# An antibody Fv against Virulence-associated protein I

One glutamate on an acidic helix of Virulence-associated protein I, from the Terrabacteria group, meets both chains of the starting Fv at once, touching a proline, a tyrosine and an arginine. Every structure and outcome here comes from computation, not measurement.

Target sequence: MNNWESPIHPGEILADELEEINLDVSQLATRINISENELEQILKRQGNITGDIALKLGRFFNTGAEIWMNLQKAYELDIAREKLGNTLEKIIPYQSLSSG

Starting Fv: VH: EVQLLESGGGLVQPGGSLRLSCAASGFTFSGYSMSWVRQAPGKGLEWVSSIAVINGRTYYADSVKGRFTISRDNSKNTLYLQMNSLRAEDTAVYYCARNPYPYSDSPEGQAVWGQGTTVTVSS VL: QAVLTQPASLSASPGASASLTCTLRSGLSVGSFAIYWYQQKPGSPPQYLLRYKSDSRKQQGSGVPSRFSGSKDASANAGILLISGLQSEDEADYYCMIRLNGALVFGGGTKLTVL

Numbering is sequential along each chain, not by an antibody scheme. Binder residues are marked heavy or light, and all others are the target's. The glutamate is Glu19, which shares its helix with Glu12, Asp16, Glu17 and Glu20. Each mutant is built on and compared with the baseline, the best design so far.

## The heavy loops and the acidic helix

For heavy Arg57Asp + Pro102Ala + Tyr103Trp, the predicted verdict is a greatly impaired binder. In the baseline, heavy Arg57 in CDR-H2 forms salt bridges with Glu17 and Glu20, while heavy Pro102 and Tyr103 in CDR-H3 pack around Ala15. The mutant cannot be placed reliably. An aspartate facing two glutamates may be repelled, but its effect is not isolated.

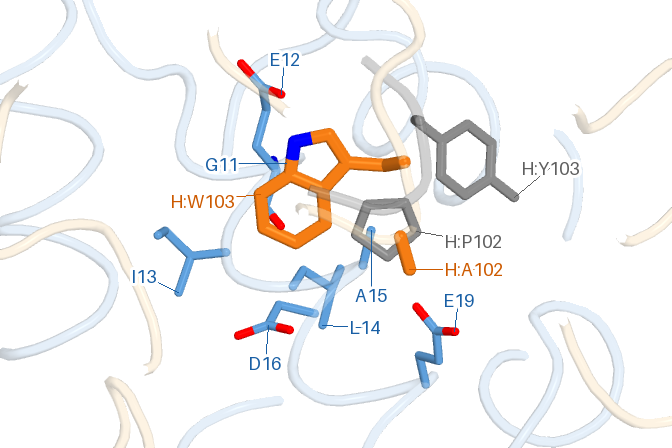
Heavy Tyr103Trp and Pro102Ala are laid onto the earlier pose near target Ala15, Asp16 and Glu19, with old side chains gray, new ones orange and target residues blue. Here and below, any dashes link polar atoms that lie close in one sampled model; a bond that most other predictions lack is treated as absent in the text.

The predicted affinity of heavy Phe27Trp + Ser104Thr comes out behind the baseline. The CDR-H1 tryptophan grazes Glu5, where phenylalanine has no steady contact, and threonine, like serine, only brushes Glu12 and Arg45. Packing on Ile8 passes from heavy Thr28 and Tyr101 to heavy Tyr32, possibly a poor exchange.

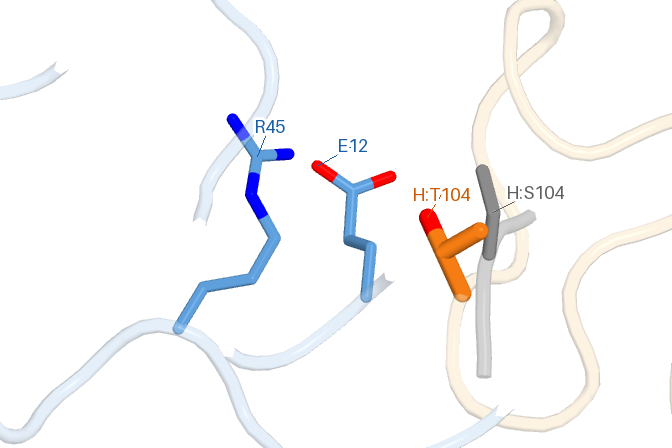
Heavy Ser104Thr is shown with target Glu12 and Arg45.

The computed binding outcome for heavy Asn55Gln + Arg57His is a loss. Heavy Asn55 only skims Asn62 and Thr63, so suspicion falls on replacing the salt-bridging arginine with a shorter, mostly neutral histidine. No dependable pose is available to check this.

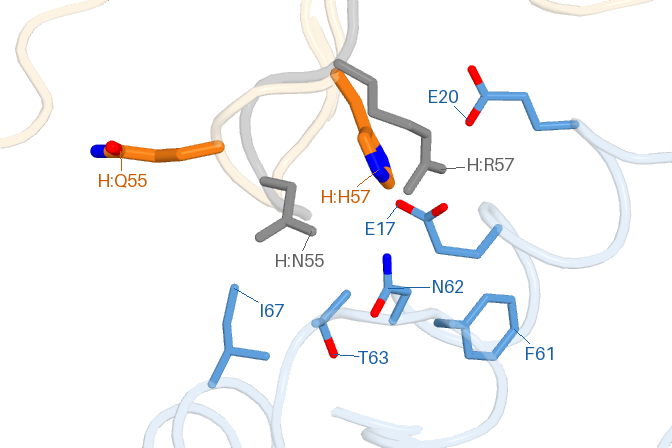
Heavy Arg57His and Asn55Gln appear with target Glu17, Glu20, Asn62 and Thr63.

## CDR-H2, CDR-H3 and CDR-L3

Taken as a pair, heavy Asn55Gly + light Arg99Ile appears to disfavor predicted binding strongly. Light Arg99 in CDR-L3 bridges Asp16 and Glu19, which a hydrocarbon side chain cannot do. That is a plausible cause, though the mutant's placement is uncertain and glycine could also loosen CDR-H2.

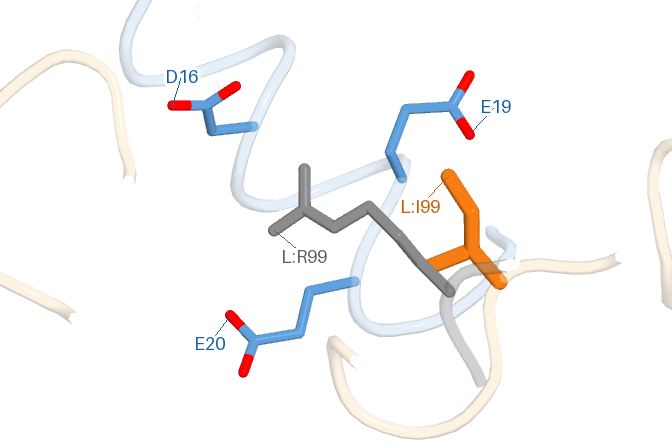
Light Arg99Ile is shown with target Asp16, Glu19 and Glu20.

For heavy Ala52Lys + Glu108Arg, the predicted verdict is an improved binder. Alanine scarcely reaches Glu17 and Glu20, whereas lysine forms salt bridges with both and with Asp16. Heavy position 108 goes from resting against Ser6 to hydrogen bonding with it and packing on Glu5. Both substitutions add positive charge toward an acidic surface, which may outweigh losses such as the hydrogen bond from heavy Ser33 to Asp16. Both enter the baseline.

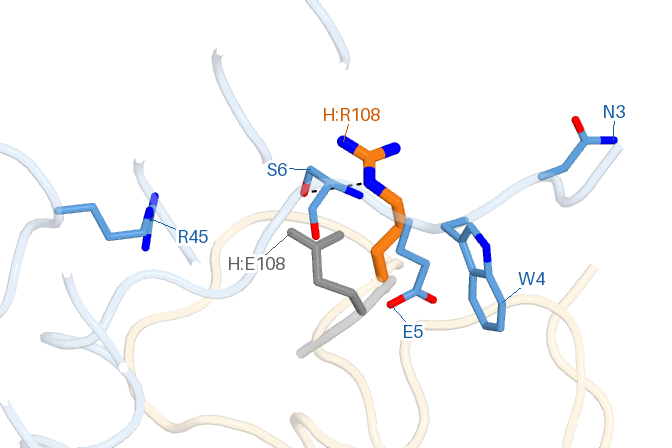
Heavy Glu108Arg is shown with target Glu5, Ser6 and Arg45.

The modelled affinity of heavy Asn55Arg + light Arg99Thr + light Asn101Ser falls behind this baseline. The new arginine reaches the Asn62 backbone with a hydrogen bond, but threonine gives up the bridges to Asp16 and Glu19, and serine loses a backbone hydrogen bond to Glu20. Heavy Lys52 also parts from Glu17. A gain at the rim seems not to repay losses at the centre.

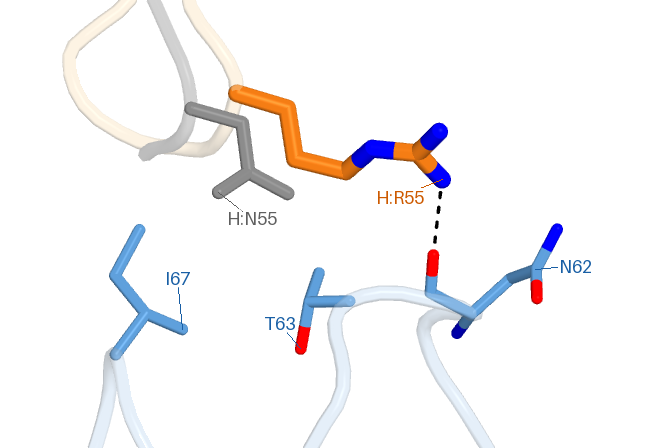
Heavy Asn55Arg appears with target Asn62, Thr63 and Ile67.

The expected binding outcome for heavy Tyr103Ile + heavy Ser104Thr + light Arg99Thr is a loss. Isoleucine keeps the tyrosine's contact with Leu43 and adds Glu12 and Ala15, while heavy position 104 loses its faint touch on Glu12. Light Thr99 lies against Glu20 but again makes no salt bridges, making it the likeliest cause.

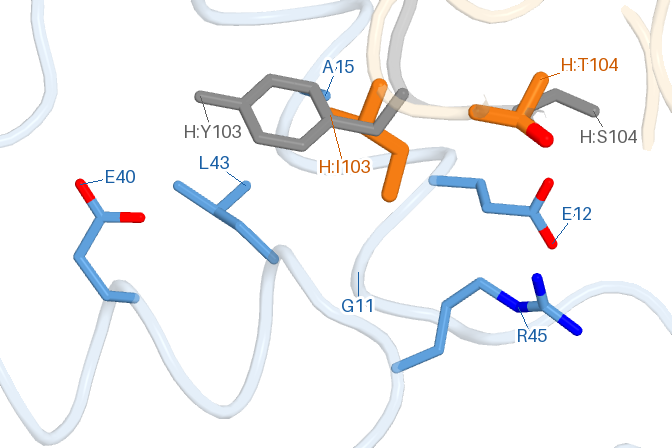
Heavy Tyr103Ile and Ser104Thr are shown with target Glu12, Ala15 and Leu43.

Taken together, heavy Lys52Leu + Ser104Tyr + Arg108Glu is predicted to disfavor binding sharply. No trustworthy pose emerges. Leucine cannot replace the lysine's salt bridges, glutamate returns negative charge near Glu5, and tyrosine adds bulk near Glu12. Lost charge complementarity is a reasonable reading.

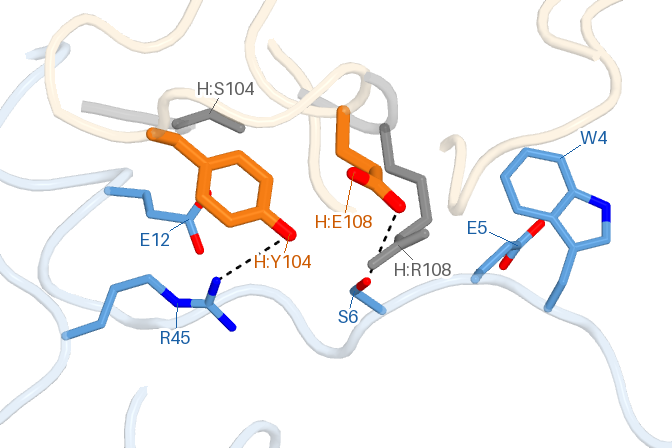
Heavy Arg108Glu and Ser104Tyr appear with target Glu5, Ser6, Glu12 and Arg45.

## Around target Glu12 and Glu19

For heavy Tyr103Phe + heavy Ser104Glu + light Arg51Lys, the predicted verdict is an equivalent binder. Phenylalanine holds Leu43 and also meets Glu12 and Arg45, suggesting that the hydroxyl is dispensable. The glutamate finds no steady partner, and the framework lysine only grazes Glu19. The baseline stays.

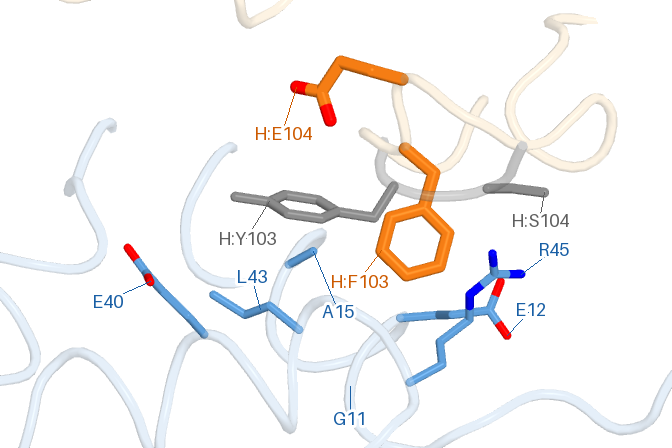
Heavy Tyr103Phe and Ser104Glu are shown with target Glu12, Leu43 and Arg45.

The computed affinity of heavy Tyr32Lys + light Arg99Lys comes out even. Light Lys99 preserves the bridges to Asp16 and Glu19, consistent with charge being what matters there. Heavy Lys32 stays on Ile8 and trades a hydrogen bond to Glu5 for a bridge to Glu12, while heavy Lys52 loses Glu17. Neither substitution is kept.

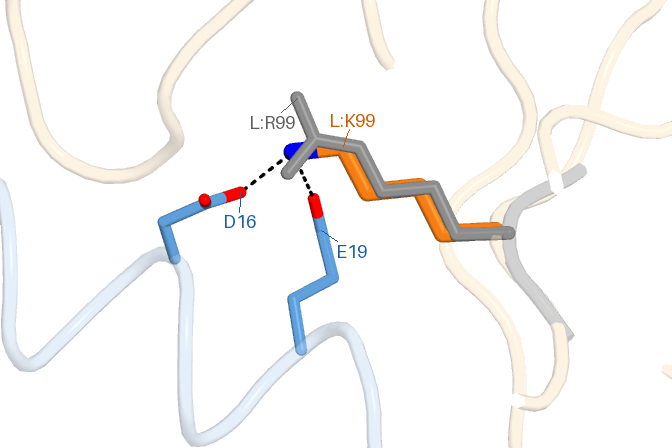
Light Arg99Lys appears with target Asp16 and Glu19.

The modelled binding outcome for heavy Pro102Ser + light Ser32Asp + light Phe33Val is a loss. Proline covers Ala15, Asp16 and Glu19, but serine contacts only Glu19, albeit with a hydrogen bond. In CDR-L1, valine loses the ring's contact with Asn22, and aspartate, like the serine before it, just brushes that residue. Thinner packing may explain the result.

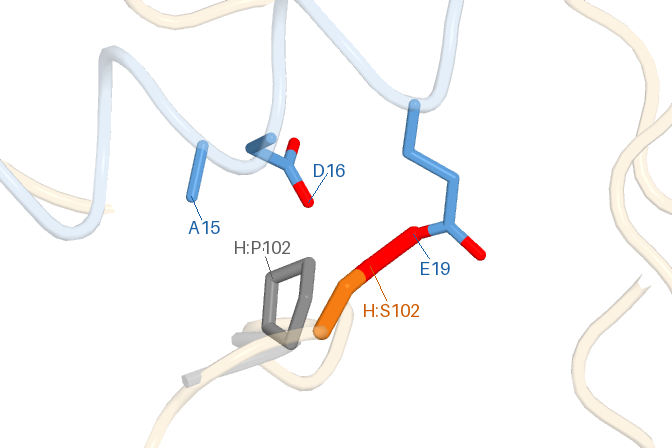
Heavy Pro102Ser is shown with target Ala15, Asp16 and Glu19.

## The target's N-terminal loop

Taken as a set, heavy Arg98Ile + Asn99His + Ser104Asp appears to favor predicted binding. Heavy position 98 exchanges a salt bridge with Glu5 for packing on Trp4, joined by heavy Val2, Phe27 and Tyr32. This cluster may offset the polar contacts that heavy Arg57 and Tyr59 lose with Glu20. The histidine and aspartate make no steady target contact but could shape the loop. All three join the baseline.

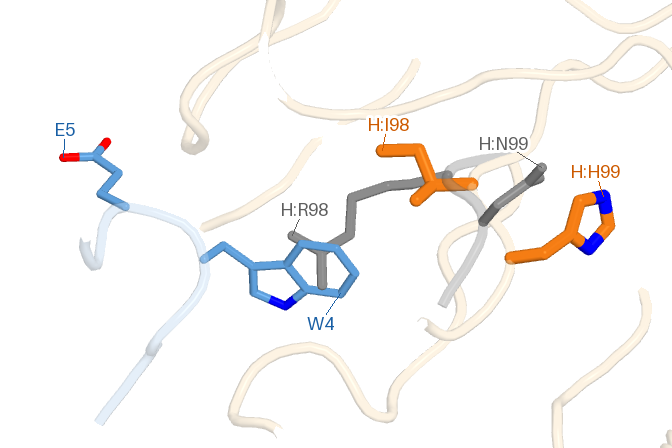
Heavy Arg98Ile and Asn99His appear with target Trp4 and Glu5.

The predicted affinity of heavy Tyr32Arg + Ile98Arg comes out ahead. Both positions release Trp4, so their packing there seems dispensable. Heavy Arg32 only skims Glu12 and the restored heavy Arg98 has no steady partner, so their own contacts do not explain the gain. It may come from overall charge or from shifts elsewhere: heavy Thr28 hydrogen bonds to the Ser6 backbone, heavy Ser33 regains Asp16, and heavy Arg57 regains Glu20. Both substitutions are carried forward.

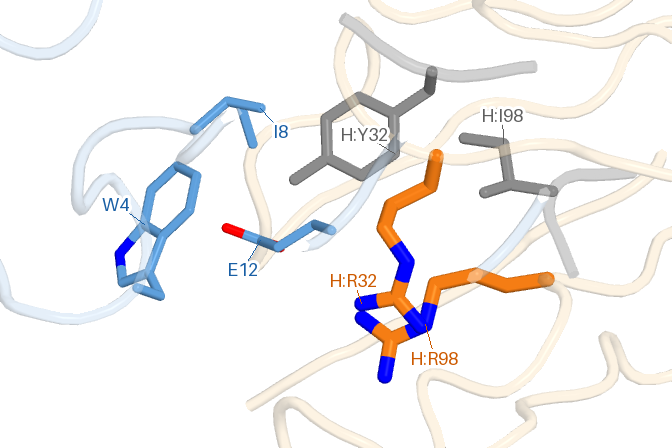
Heavy Tyr32Arg and Ile98Arg are shown with target Trp4, Ile8 and Glu12.

## The light chain and the edges of the site

The computed binding outcome for light Ala34Gly + Tyr36Phe + Arg51Asp is a loss. Glu19 loses both the tyrosine's hydrogen bond and the salt bridge that light Arg51 makes in this baseline, and a backbone hydrogen bond to Asn22 goes too. Stripping a carboxylate of polar partners is probably costly, though the three effects cannot be separated.

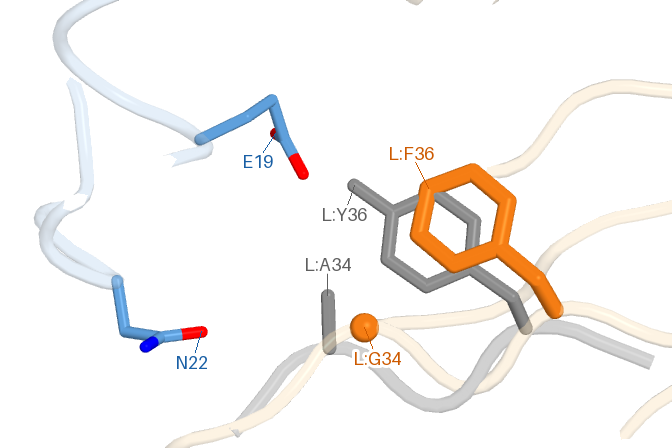
Light Ala34Gly and Tyr36Phe appear with target Glu19 and Asn22.

Taken together, heavy Thr28Ile + light Ser32Thr + light Lys53Gly appears binding-neutral in the prediction. Isoleucine gives up the Ser6 hydrogen bond but spreads across Glu5, Pro7 and Ile8. Glycine drops the lysine's bridge to Asp24, and light position 32 still only grazes Asn22. Gains and losses may cancel, and the baseline is unchanged.

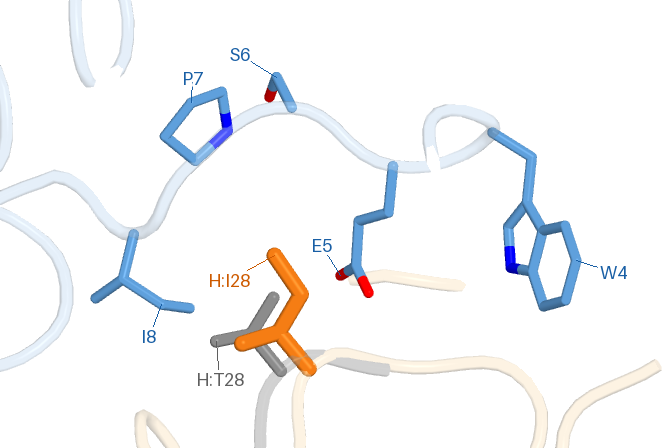
Heavy Thr28Ile is shown with target Glu5, Ser6, Pro7 and Ile8.

For light Lys53Tyr + Gly102Tyr, the predicted verdict is an equivalent binder. Light Arg57 takes over the Asp24 bridge from the lysine. Where glycine hardly meets Glu20, light Tyr102 lies against Glu20 and Ile21 and hydrogen bonds to Glu17. Heavy Arg57 and Tyr59 lose their polar contacts in that patch, however, so the tyrosine seems merely to replace existing partners. The pair is not kept.

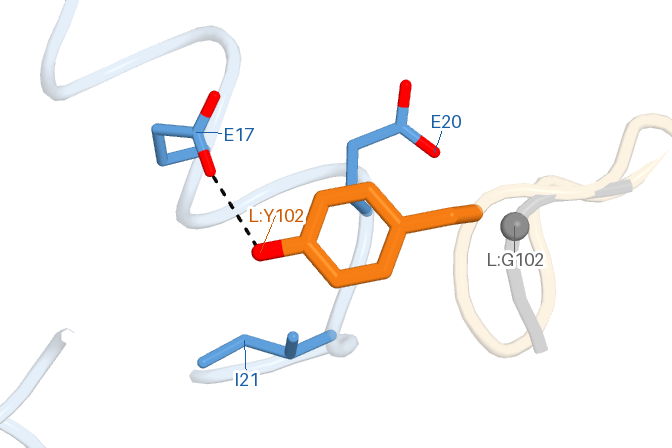
Light Gly102Tyr appears with target Glu17, Glu20 and Ile21.

## The whole interface

The best design carries heavy Tyr32Arg + Ala52Lys + Asn99His + Ser104Asp + Glu108Arg, with heavy Arg98 restored and the light chain unchanged. It is predicted to bind far better than the start, with a confidently modelled interface.

Final Fv: VH: EVQLLESGGGLVQPGGSLRLSCAASGFTFSGRSMSWVRQAPGKGLEWVSSIKVINGRTYYADSVKGRFTISRDNSKNTLYLQMNSLRAEDTAVYYCARHPYPYDDSPRGQAVWGQGTTVTVSS VL: QAVLTQPASLSASPGASASLTCTLRSGLSVGSFAIYWYQQKPGSPPQYLLRYKSDSRKQQGSGVPSRFSGSKDASANAGILLISGLQSEDEADYYCMIRLNGALVFGGGTKLTVL

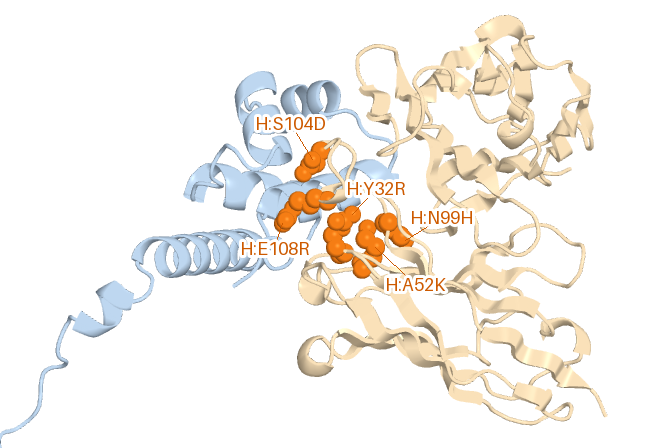
The final complex shows the target in pale blue and the binder in pale orange, with side chains that differ from the start as orange spheres.

The predictions favor long, positive side chains around the acidic helix: heavy Lys52 at Asp16, Glu17 and Glu20, heavy Arg57 beside it, heavy Arg108 at Glu12, light Arg51 at Glu19, and arginine or lysine at light position 99. Hydroxyls on heavy Ser33, heavy Tyr59 and light Tyr36 give the carboxylates further partners.

They also favor keeping the packing alongside those charges: heavy Val53 and Ile54 on Ile13, heavy Pro102 on Glu19, heavy Tyr101 on Ala15, tyrosine or phenylalanine at heavy position 103 on Leu43, and light Phe33 on Asn22. Contacts with Trp4 and Asp24 look more exchangeable.

The predictions argue against neutral or acidic replacements at heavy positions 52 and 57 and light positions 51 and 99, and against expecting a gain from a new contact that displaces an old one. Because every mutant combines substitutions, these preferences at single positions remain inferences.